Substitutions in a minibinder against CutA

The target was the bacterial divalent-cation tolerance protein CutA: MESLPEFLMCLVTCESPDQGEKIARGLLEKRLAACVNILPGARSLYWWEGKIDESAECVLVIKTQEANLGALIAEVKRLHSYSVPEVIAFRIEGGNPDYLRWLADETSAQ

The starting minibinder was: GMSILESGNKILIIYDRRDDDGGVPEDDAPRFVRSLADRLARDLNANVLVARKDDVYLIFAERQ

The predicted pose of the binder on its target:
């Protein structure tokens, strides 16, 4: 019996689709993620200078394996415009086995 | 509660049971989430991934 790797879906919020693309390309180039989906259209509301302000943000949906999580977080911190970027990891509990094998292959050490 | 983010052919559902007054009990939550994921896969002809961290579930659907 060989244990299968644990697969993760990570969420990262970024300030813009352009920032999201920078992060996504960096992760993919280092094989730290198999796929990064960029979901524009998130809205943030916050107080600034006595007024409620609004910004458009995007959410990155990142698919990877647990072994890569530490390096993935480090690379996001290096590329992200926020000094303390939020990376939230969720354990993937179901999916097409062929897809999950592809995910493992794309995120394995070369 | 439940939050939904949709962009193009992609749908991300965030189900946070911690803030879900009158929501699904903990023992039923995995079945509820799987049922919703199966319906999305079938009704939208989508590839679906389900992920979890504690009492928060993600359903990510990508229409073909």
């Amino acid at each position: 019996m060989e244990s299968l790797p644990e697969f993760l879906m990570c969420l990262v919020t970024c300030e813009s689709p352009d920032q999201g693309e920078k992060i996504a390309r960096g992760l993919l180039e280092k094989r730290l993620a198999a796929c990064v989906n960029i979901l524009p259209g998130a809205r943030s509301l916050y107080w600034w200078e006595g007024k409620i302000d609004e910004s458009a943000e995007c959410v990155l949906v990142i698919k990877t394996q647990e072994a890569n999580l530490g390096a993935l977080i480090a690379e996001v911190k290096r590329l992200h415009s926020y000094s303390v970027p939020e990376v939230i990891a969720f354990r993937i509990e179901g999916g097409n086995p062929d897809y999950l094998r592809w995910l493992a292959d794309e995120t394995s050490a070369q | 509660g439940m939050s939904i983010l949709e962009s193009g052919n992609k749908i991300l559902i965030i189900y946070d049971r911690r803030d879900d007054d009158g929501g699904v009990p903990e023992d039923d939550a995995p079945r509820f989430v799987r049922s919703l994921a199966d319906r999305l896969a079938r009704d939208l002809n989508a590839n679906v991934l389900v992920a979890r961290k504690d009492d928060v579930y993600l359903i990510f659907a990508e229409r073909q």

All structures and changes in binding described here were predicted by computation, not measured.

1. Val50→His changed a residue in the binder's third strand whose backbone hydrogen-bonded to the target's Glu93 and Gly94. The variant was predicted to bind better and became the current lead. His50 kept those bonds and also packed against both residues, while binder Leu5 reached target Ala42. The larger ring probably added side-chain contact where only the backbone had been engaged.

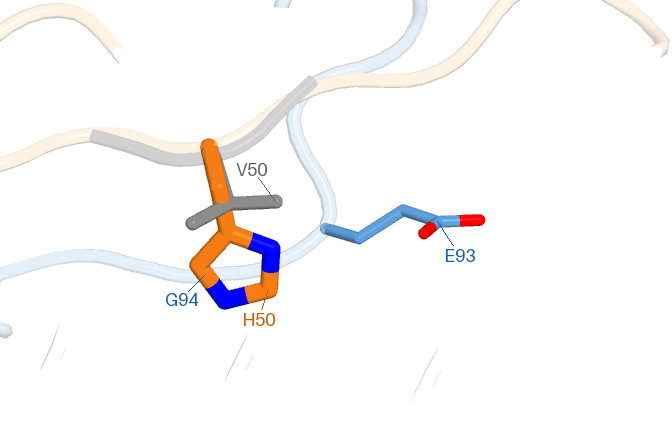
Val50→His beside Glu93 and Gly94, with the old side chain gray, the new one orange and target residues blue. The close-ups each come from a single predicted structure, whose polar contacts are dashed; only those that persist from model to model count as bonds in the text.

2. In Lys10→Tyr + His50→Ser + Arg52→Met, the outgoing residues had touched target Asn37, Glu93 and Gly94, and Arg91 and Glu93, respectively. This combination was inferior by the score. Tyr10 and Ser50 made new hydrogen bonds to target Asn37 and Gly94, but the histidine's packing vanished, and binder Ala51 and Lys53 each lost a contact. Removing the positive charge beside target Glu93 may also have hurt, though no single cause could be isolated.

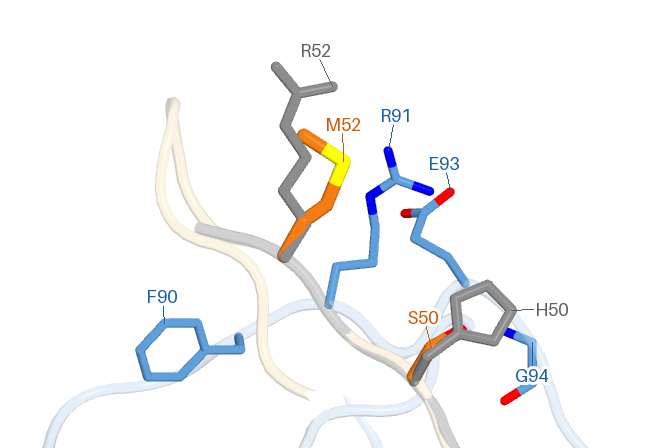
His50→Ser and Arg52→Met with target Phe90, Arg91, Glu93 and Gly94.

3. Phe60→His replaced a fourth-strand ring that lay against target Met9, Asn37, Leu39 and Val61. Predicted binding was worse than for the current lead. His60 hydrogen-bonded to target Asn37 and reached Lys63 but let go of Leu39. In this background, the polar gain apparently did not repay the lost hydrophobic contact.

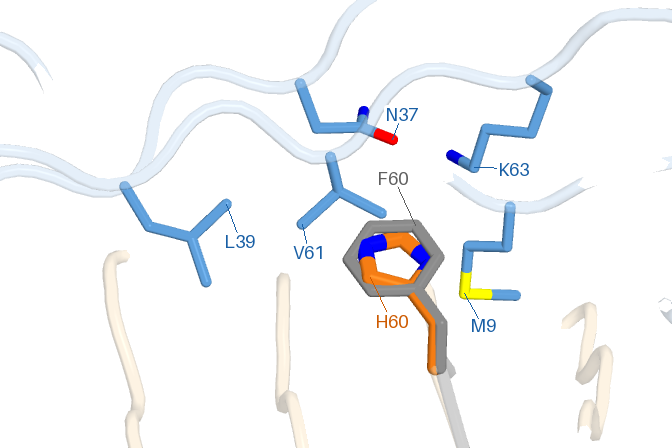
Phe60→His among target Met9, Asn37, Leu39, Val61 and Lys63.

4. Ala51→Gly removed a third-strand methyl group nestled against target Met9, Phe90 and Ile92. The score put this variant below the current lead. Gly51 only grazed that patch, and binder Phe60 also lost target Met9, despite small gains elsewhere. The methyl seemed to provide useful filling, at least with Phe60 present.

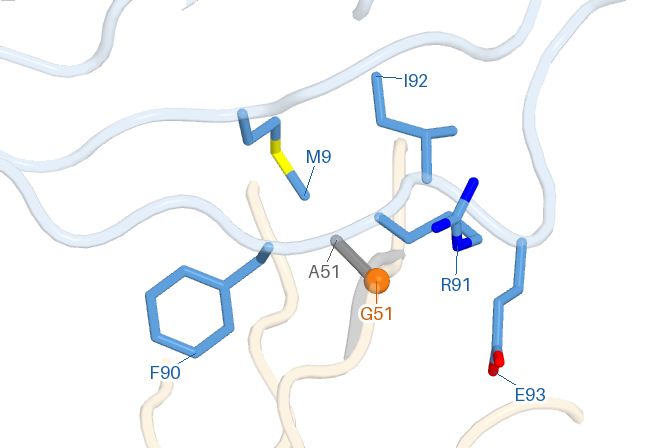
Ala51→Gly facing target Met9, Phe90 and Ile92.

5. Lys53→Glu reversed the charge of a third-strand residue that rested on target Ile88 and Phe90. It was predicted to bind worse. Glu53 retained only Phe90. Lysine has a long hydrocarbon stem, and the shorter, acidic glutamate probably covered this nonpolar surface less well.

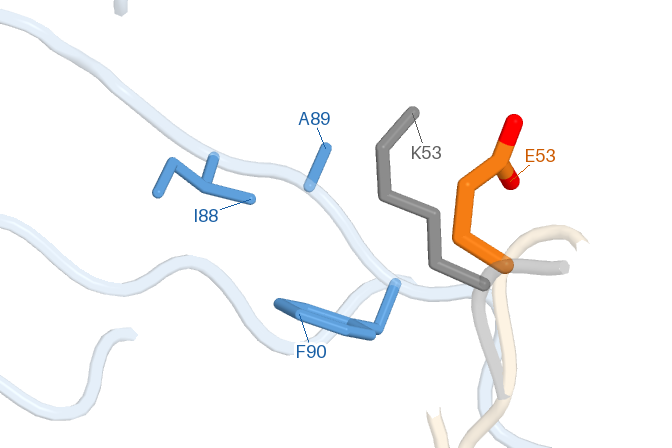
Lys53→Glu near target Ile88, Ala89 and Phe90.

6. Leu5→Val + Leu49→Ile + Leu58→Ile made three binder leucines beta-branched. Leu5 had touched target Leu39, Ala42 and Val59; Leu49 had touched Met9, Lys63 and Tyr99; and Leu58 had touched Met9, Leu11 and Phe90. The result was inferior by the score. Val5 lost target Val59, Ile49 traded Lys63 for Ile92, and Ile58 kept its partners. Since all three stayed hydrophobic, reach or shape was the likely problem, but the responsible position was unclear.

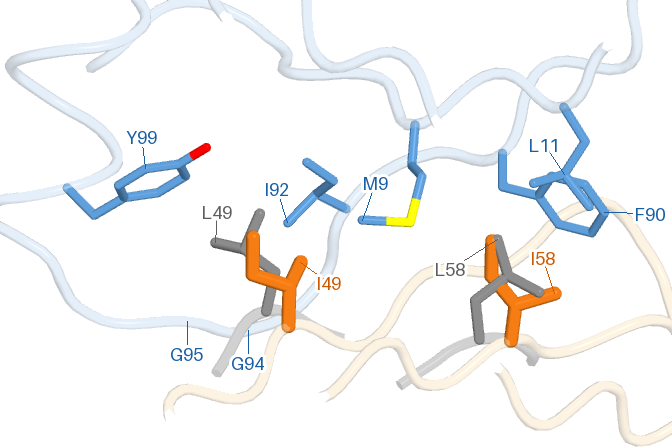
Leu49→Ile and Leu58→Ile with target Met9, Leu11, Phe90, Ile92 and Tyr99.

7. Lys53→Ile put a branched, nonpolar side chain in place of the lysine spanning target Ile88 and Phe90. Binding was predicted to be worse. Like glutamate, isoleucine touched Phe90 and missed Ile88. Hydrophobicity alone was evidently not enough, suggesting that length, and perhaps positive charge, mattered here.

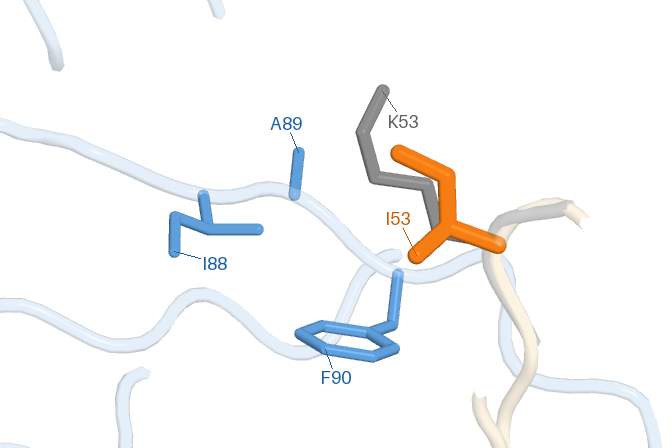
Lys53→Ile near target Ile88, Ala89 and Phe90.

8. Lys10→Asn + Lys53→Arg + Phe60→His altered three binder strands. Lys10 had leaned on target Asn37, Lys53 on Ile88 and Phe90, and Phe60 on Met9, Asn37, Leu39 and Val61. The variant was superior by the score, and all three substitutions entered the current lead. Asn10 hydrogen-bonded to target Asn37 and packed on Leu39, while Arg53 kept both partners and added a hydrogen bond to the backbone of target Ala89. His60 again lost Leu39. Because that substitution had been unfavorable alone, Asn10 may have compensated by covering Leu39, although its contribution was not isolated.

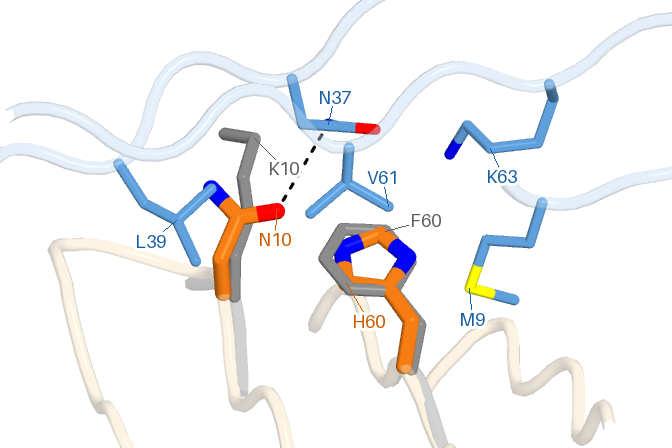
Phe60→His and Lys10→Asn around target Met9, Asn37, Leu39, Val61 and Lys63.

9. Ala51→Gly was applied to the updated lead, where alanine still met target Met9, Phe90 and Ile92. Predicted binding was essentially unchanged, so Ala51 stayed. Glycine again made only glancing contact, while binder Arg53 gained packing on target Ala89. A similar gain had appeared in variant 4, so the contacts did not explain why the methyl now mattered less.

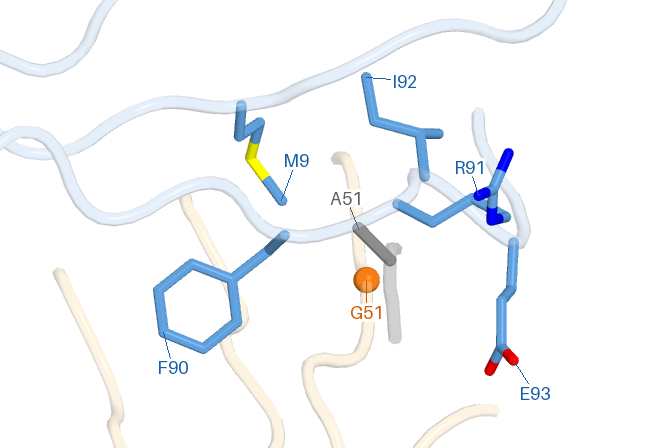
Ala51→Gly opposite target Met9, Phe90 and Ile92.

10. Val56→Ile enlarged a fourth-strand residue in contact with target Phe90. The two versions were about level by the score, and valine was retained. Ile56 touched the same ring and nothing new, so its extra carbon probably had little to add.

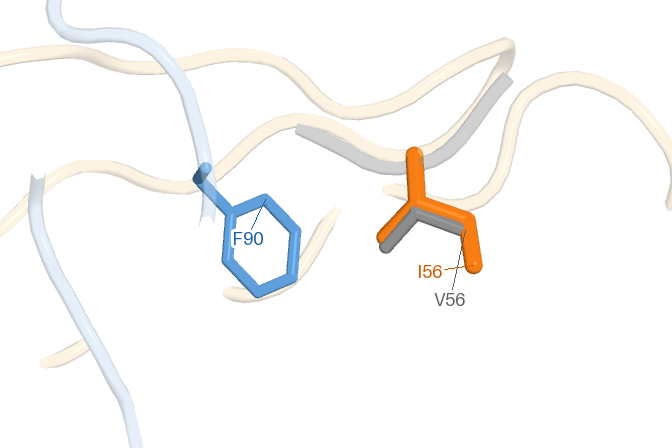
Val56→Ile next to target Phe90.

11. His60→Tyr exchanged the ring lying on target Met9, Asn37 and Val61 for a larger one. The variant was predicted to bind worse. Tyr60 reached target Leu39 and hydrogen-bonded to Asn37, but binder Asn10 and Glu62 both lost their bonds to Asn37, and binder Leu12 lost target Val61. Tyrosine seemed to improve its own contacts at its neighbors' expense.

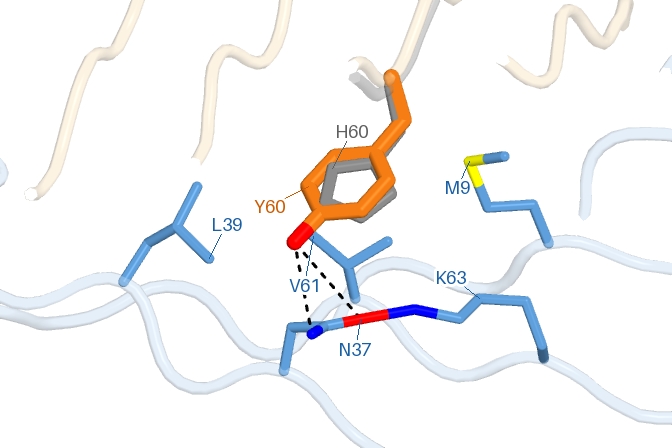
His60→Tyr among target Met9, Asn37, Leu39, Val61 and Lys63.

12. Pro30→Asp changed a residue in the binder's helix that had no consistent contact with the target. It proved superior by the score and was carried forward as the current lead. The contacts did not explain this, since Asp30 only brought a negative charge toward the likewise negative target Glu93. An effect on the binder's own helix was possible but unproven.

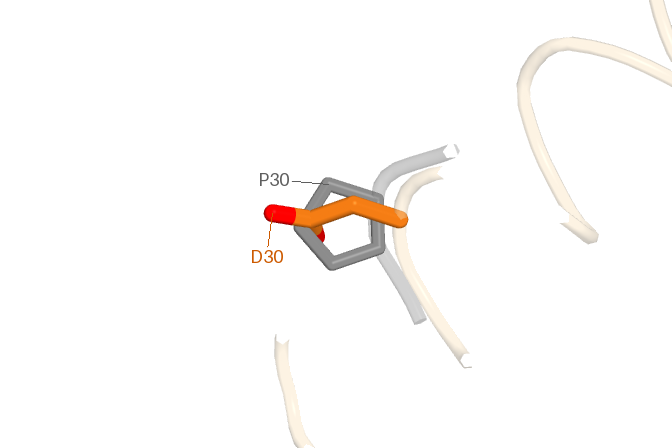
Pro30→Asp, with no target residue near enough to be drawn.

13. Arg53→Lys restored the original residue where arginine had packed on target Ile88 and Phe90 and bonded to the Ala89 backbone. There was little difference in predicted binding, and Arg53 remained. Lysine lost the hydrogen bond but kept both packing partners. Together with variants 5 and 7, this suggested that a long, basic side chain reaching Ile88 counted for more than that bond.

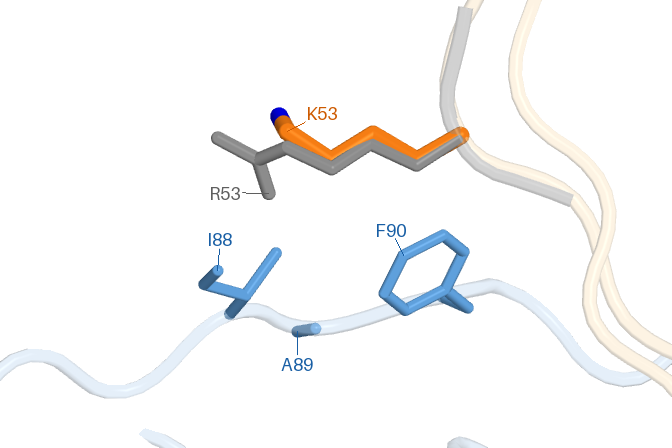
Arg53→Lys near target Ile88, Ala89 and Phe90.

14. Ser7→Ile replaced a first-strand serine that touched target Leu39 and hydrogen-bonded to the Pro40 backbone. By the score it was a tie, leaving the current lead in place. Ile7 packed on both residues, but the hydrogen bond was gone and binder Leu5 lost target Leu39 and Val59. The gains and losses plausibly canceled.

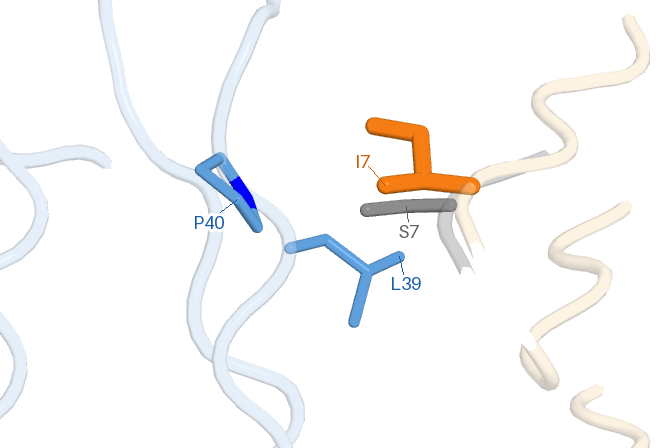
Ser7→Ile beside target Leu39 and Pro40.

15. Leu12→Ala trimmed a second-strand side chain that contacted target Leu11, Leu39 and Val61. Predicted binding stayed about the same, and the leucine was kept. Ala12 merely brushed target Leu39. The leucine's contacts apparently contributed less than their hydrophobic character suggested.

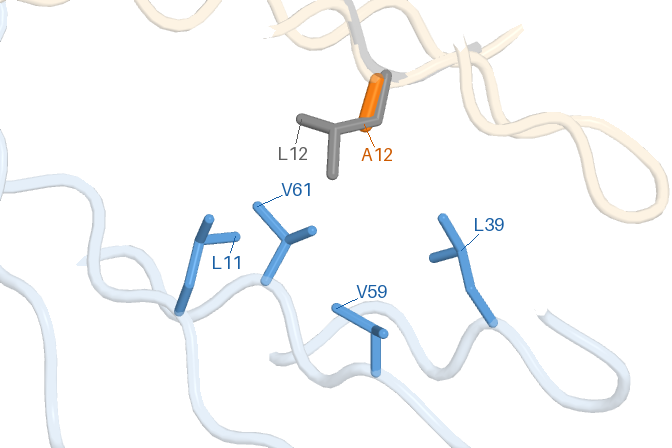
Leu12→Ala facing target Leu11, Leu39, Val59 and Val61.

16. Leu12→Gln + Arg34→Gln + His50→Glu involved two binder strands and the helix. Leu12 had packed on target Leu11, Leu39 and Val61, Arg34 had grazed Glu93, and His50 had covered Glu93 and Gly94. This variant was predicted to bind far worse. Gln12 made only faint contact and Gln34 none that lasted, while Glu50 kept its backbone bonds but stopped packing on target Glu93. Adding an acid and removing a base near that glutamate may have caused repulsion, although Asp30 had been favorable farther out. Since alanine was tolerated at position 12, any cost there more likely came from placing a polar amide on a nonpolar patch than from lost packing.

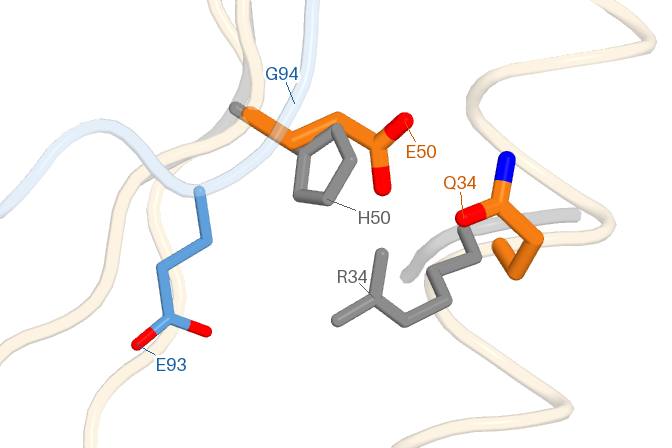
His50→Glu and Arg34→Gln with target Glu93 and Gly94.

17. With Ser7→Phe + Asn10→Ala + Leu49→Ile, the binder gave up a serine bonded to target Pro40, an asparagine bonded to Asn37, and a leucine against Met9, Lys63 and Tyr99. The variant was far inferior by the score. Phe7 packed on target Asn37 and Leu39, Ala10 had no stable contact, and binder Leu5 and Leu12 lost packing. Ile49 kept the leucine's partners and added target Ile92. Loss of the Asn10 interactions and crowding by Phe7 were plausible causes, but the three effects could not be separated.

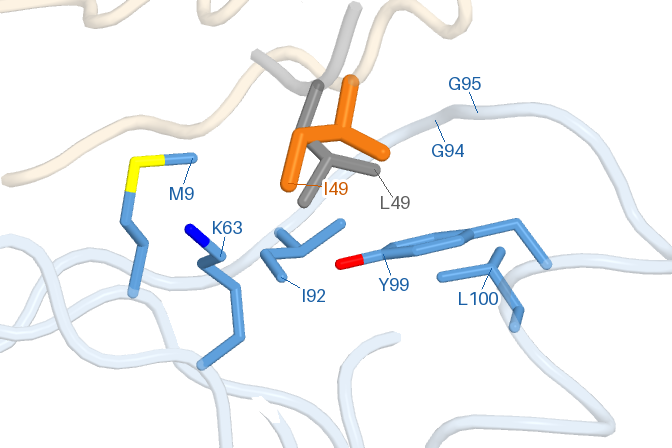
Leu49→Ile with target Met9, Lys63, Ile92 and Tyr99.

The best design overall was variant 12, which carried Lys10→Asn + Pro30→Asp + Val50→His + Lys53→Arg + Phe60→His. It was predicted to bind far better than the starting minibinder, with a confidently modeled interface.

Its sequence was: GMSILESGNNILIIYDRRDDDGGVPEDDADRFVRSLADRLARDLNANVLHARRDDVYLIHAERQ

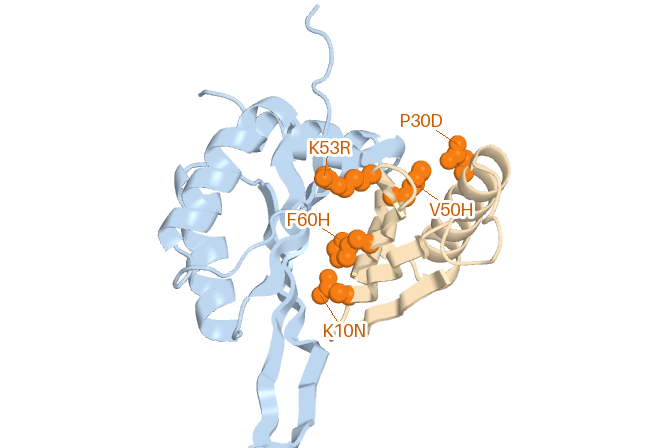
The whole final complex, with the target pale blue, the binder pale orange and side chains that differ from the start shown as orange spheres.

The predictions favored a binder whose third strand paired with the target's Arg91 to Gly94 segment through the backbone at positions 50 and 52. Histidine was preferred at binder position 50, where it added packing on target Glu93 and Gly94. Position 53 called for a long, basic side chain, lysine or arginine, spanning target Ile88 and Phe90. Binder Leu49, Ala51, Val56 and Leu58 covered the nonpolar surface formed by target Met9, Leu11, Phe90, Ile92 and Tyr99. Around target Asn37, the favored arrangement was a compact polar group of binder Asn10, His60 and Glu62, with histidine accepted only as part of a combination. Aspartate was also favored at binder position 30, for reasons that remained unclear.

The predictions argued against glutamate or isoleucine at binder position 53, tyrosine at 60, and, in one background, glycine at 51. Combinations that removed His50 or Asn10, or swapped interface leucines for beta-branched residues, were also disfavored, though individual blame was uncertain. Isoleucine at 7 or 56 and alanine at 12 made little difference. A new contact was generally worth having only if the neighboring ones survived.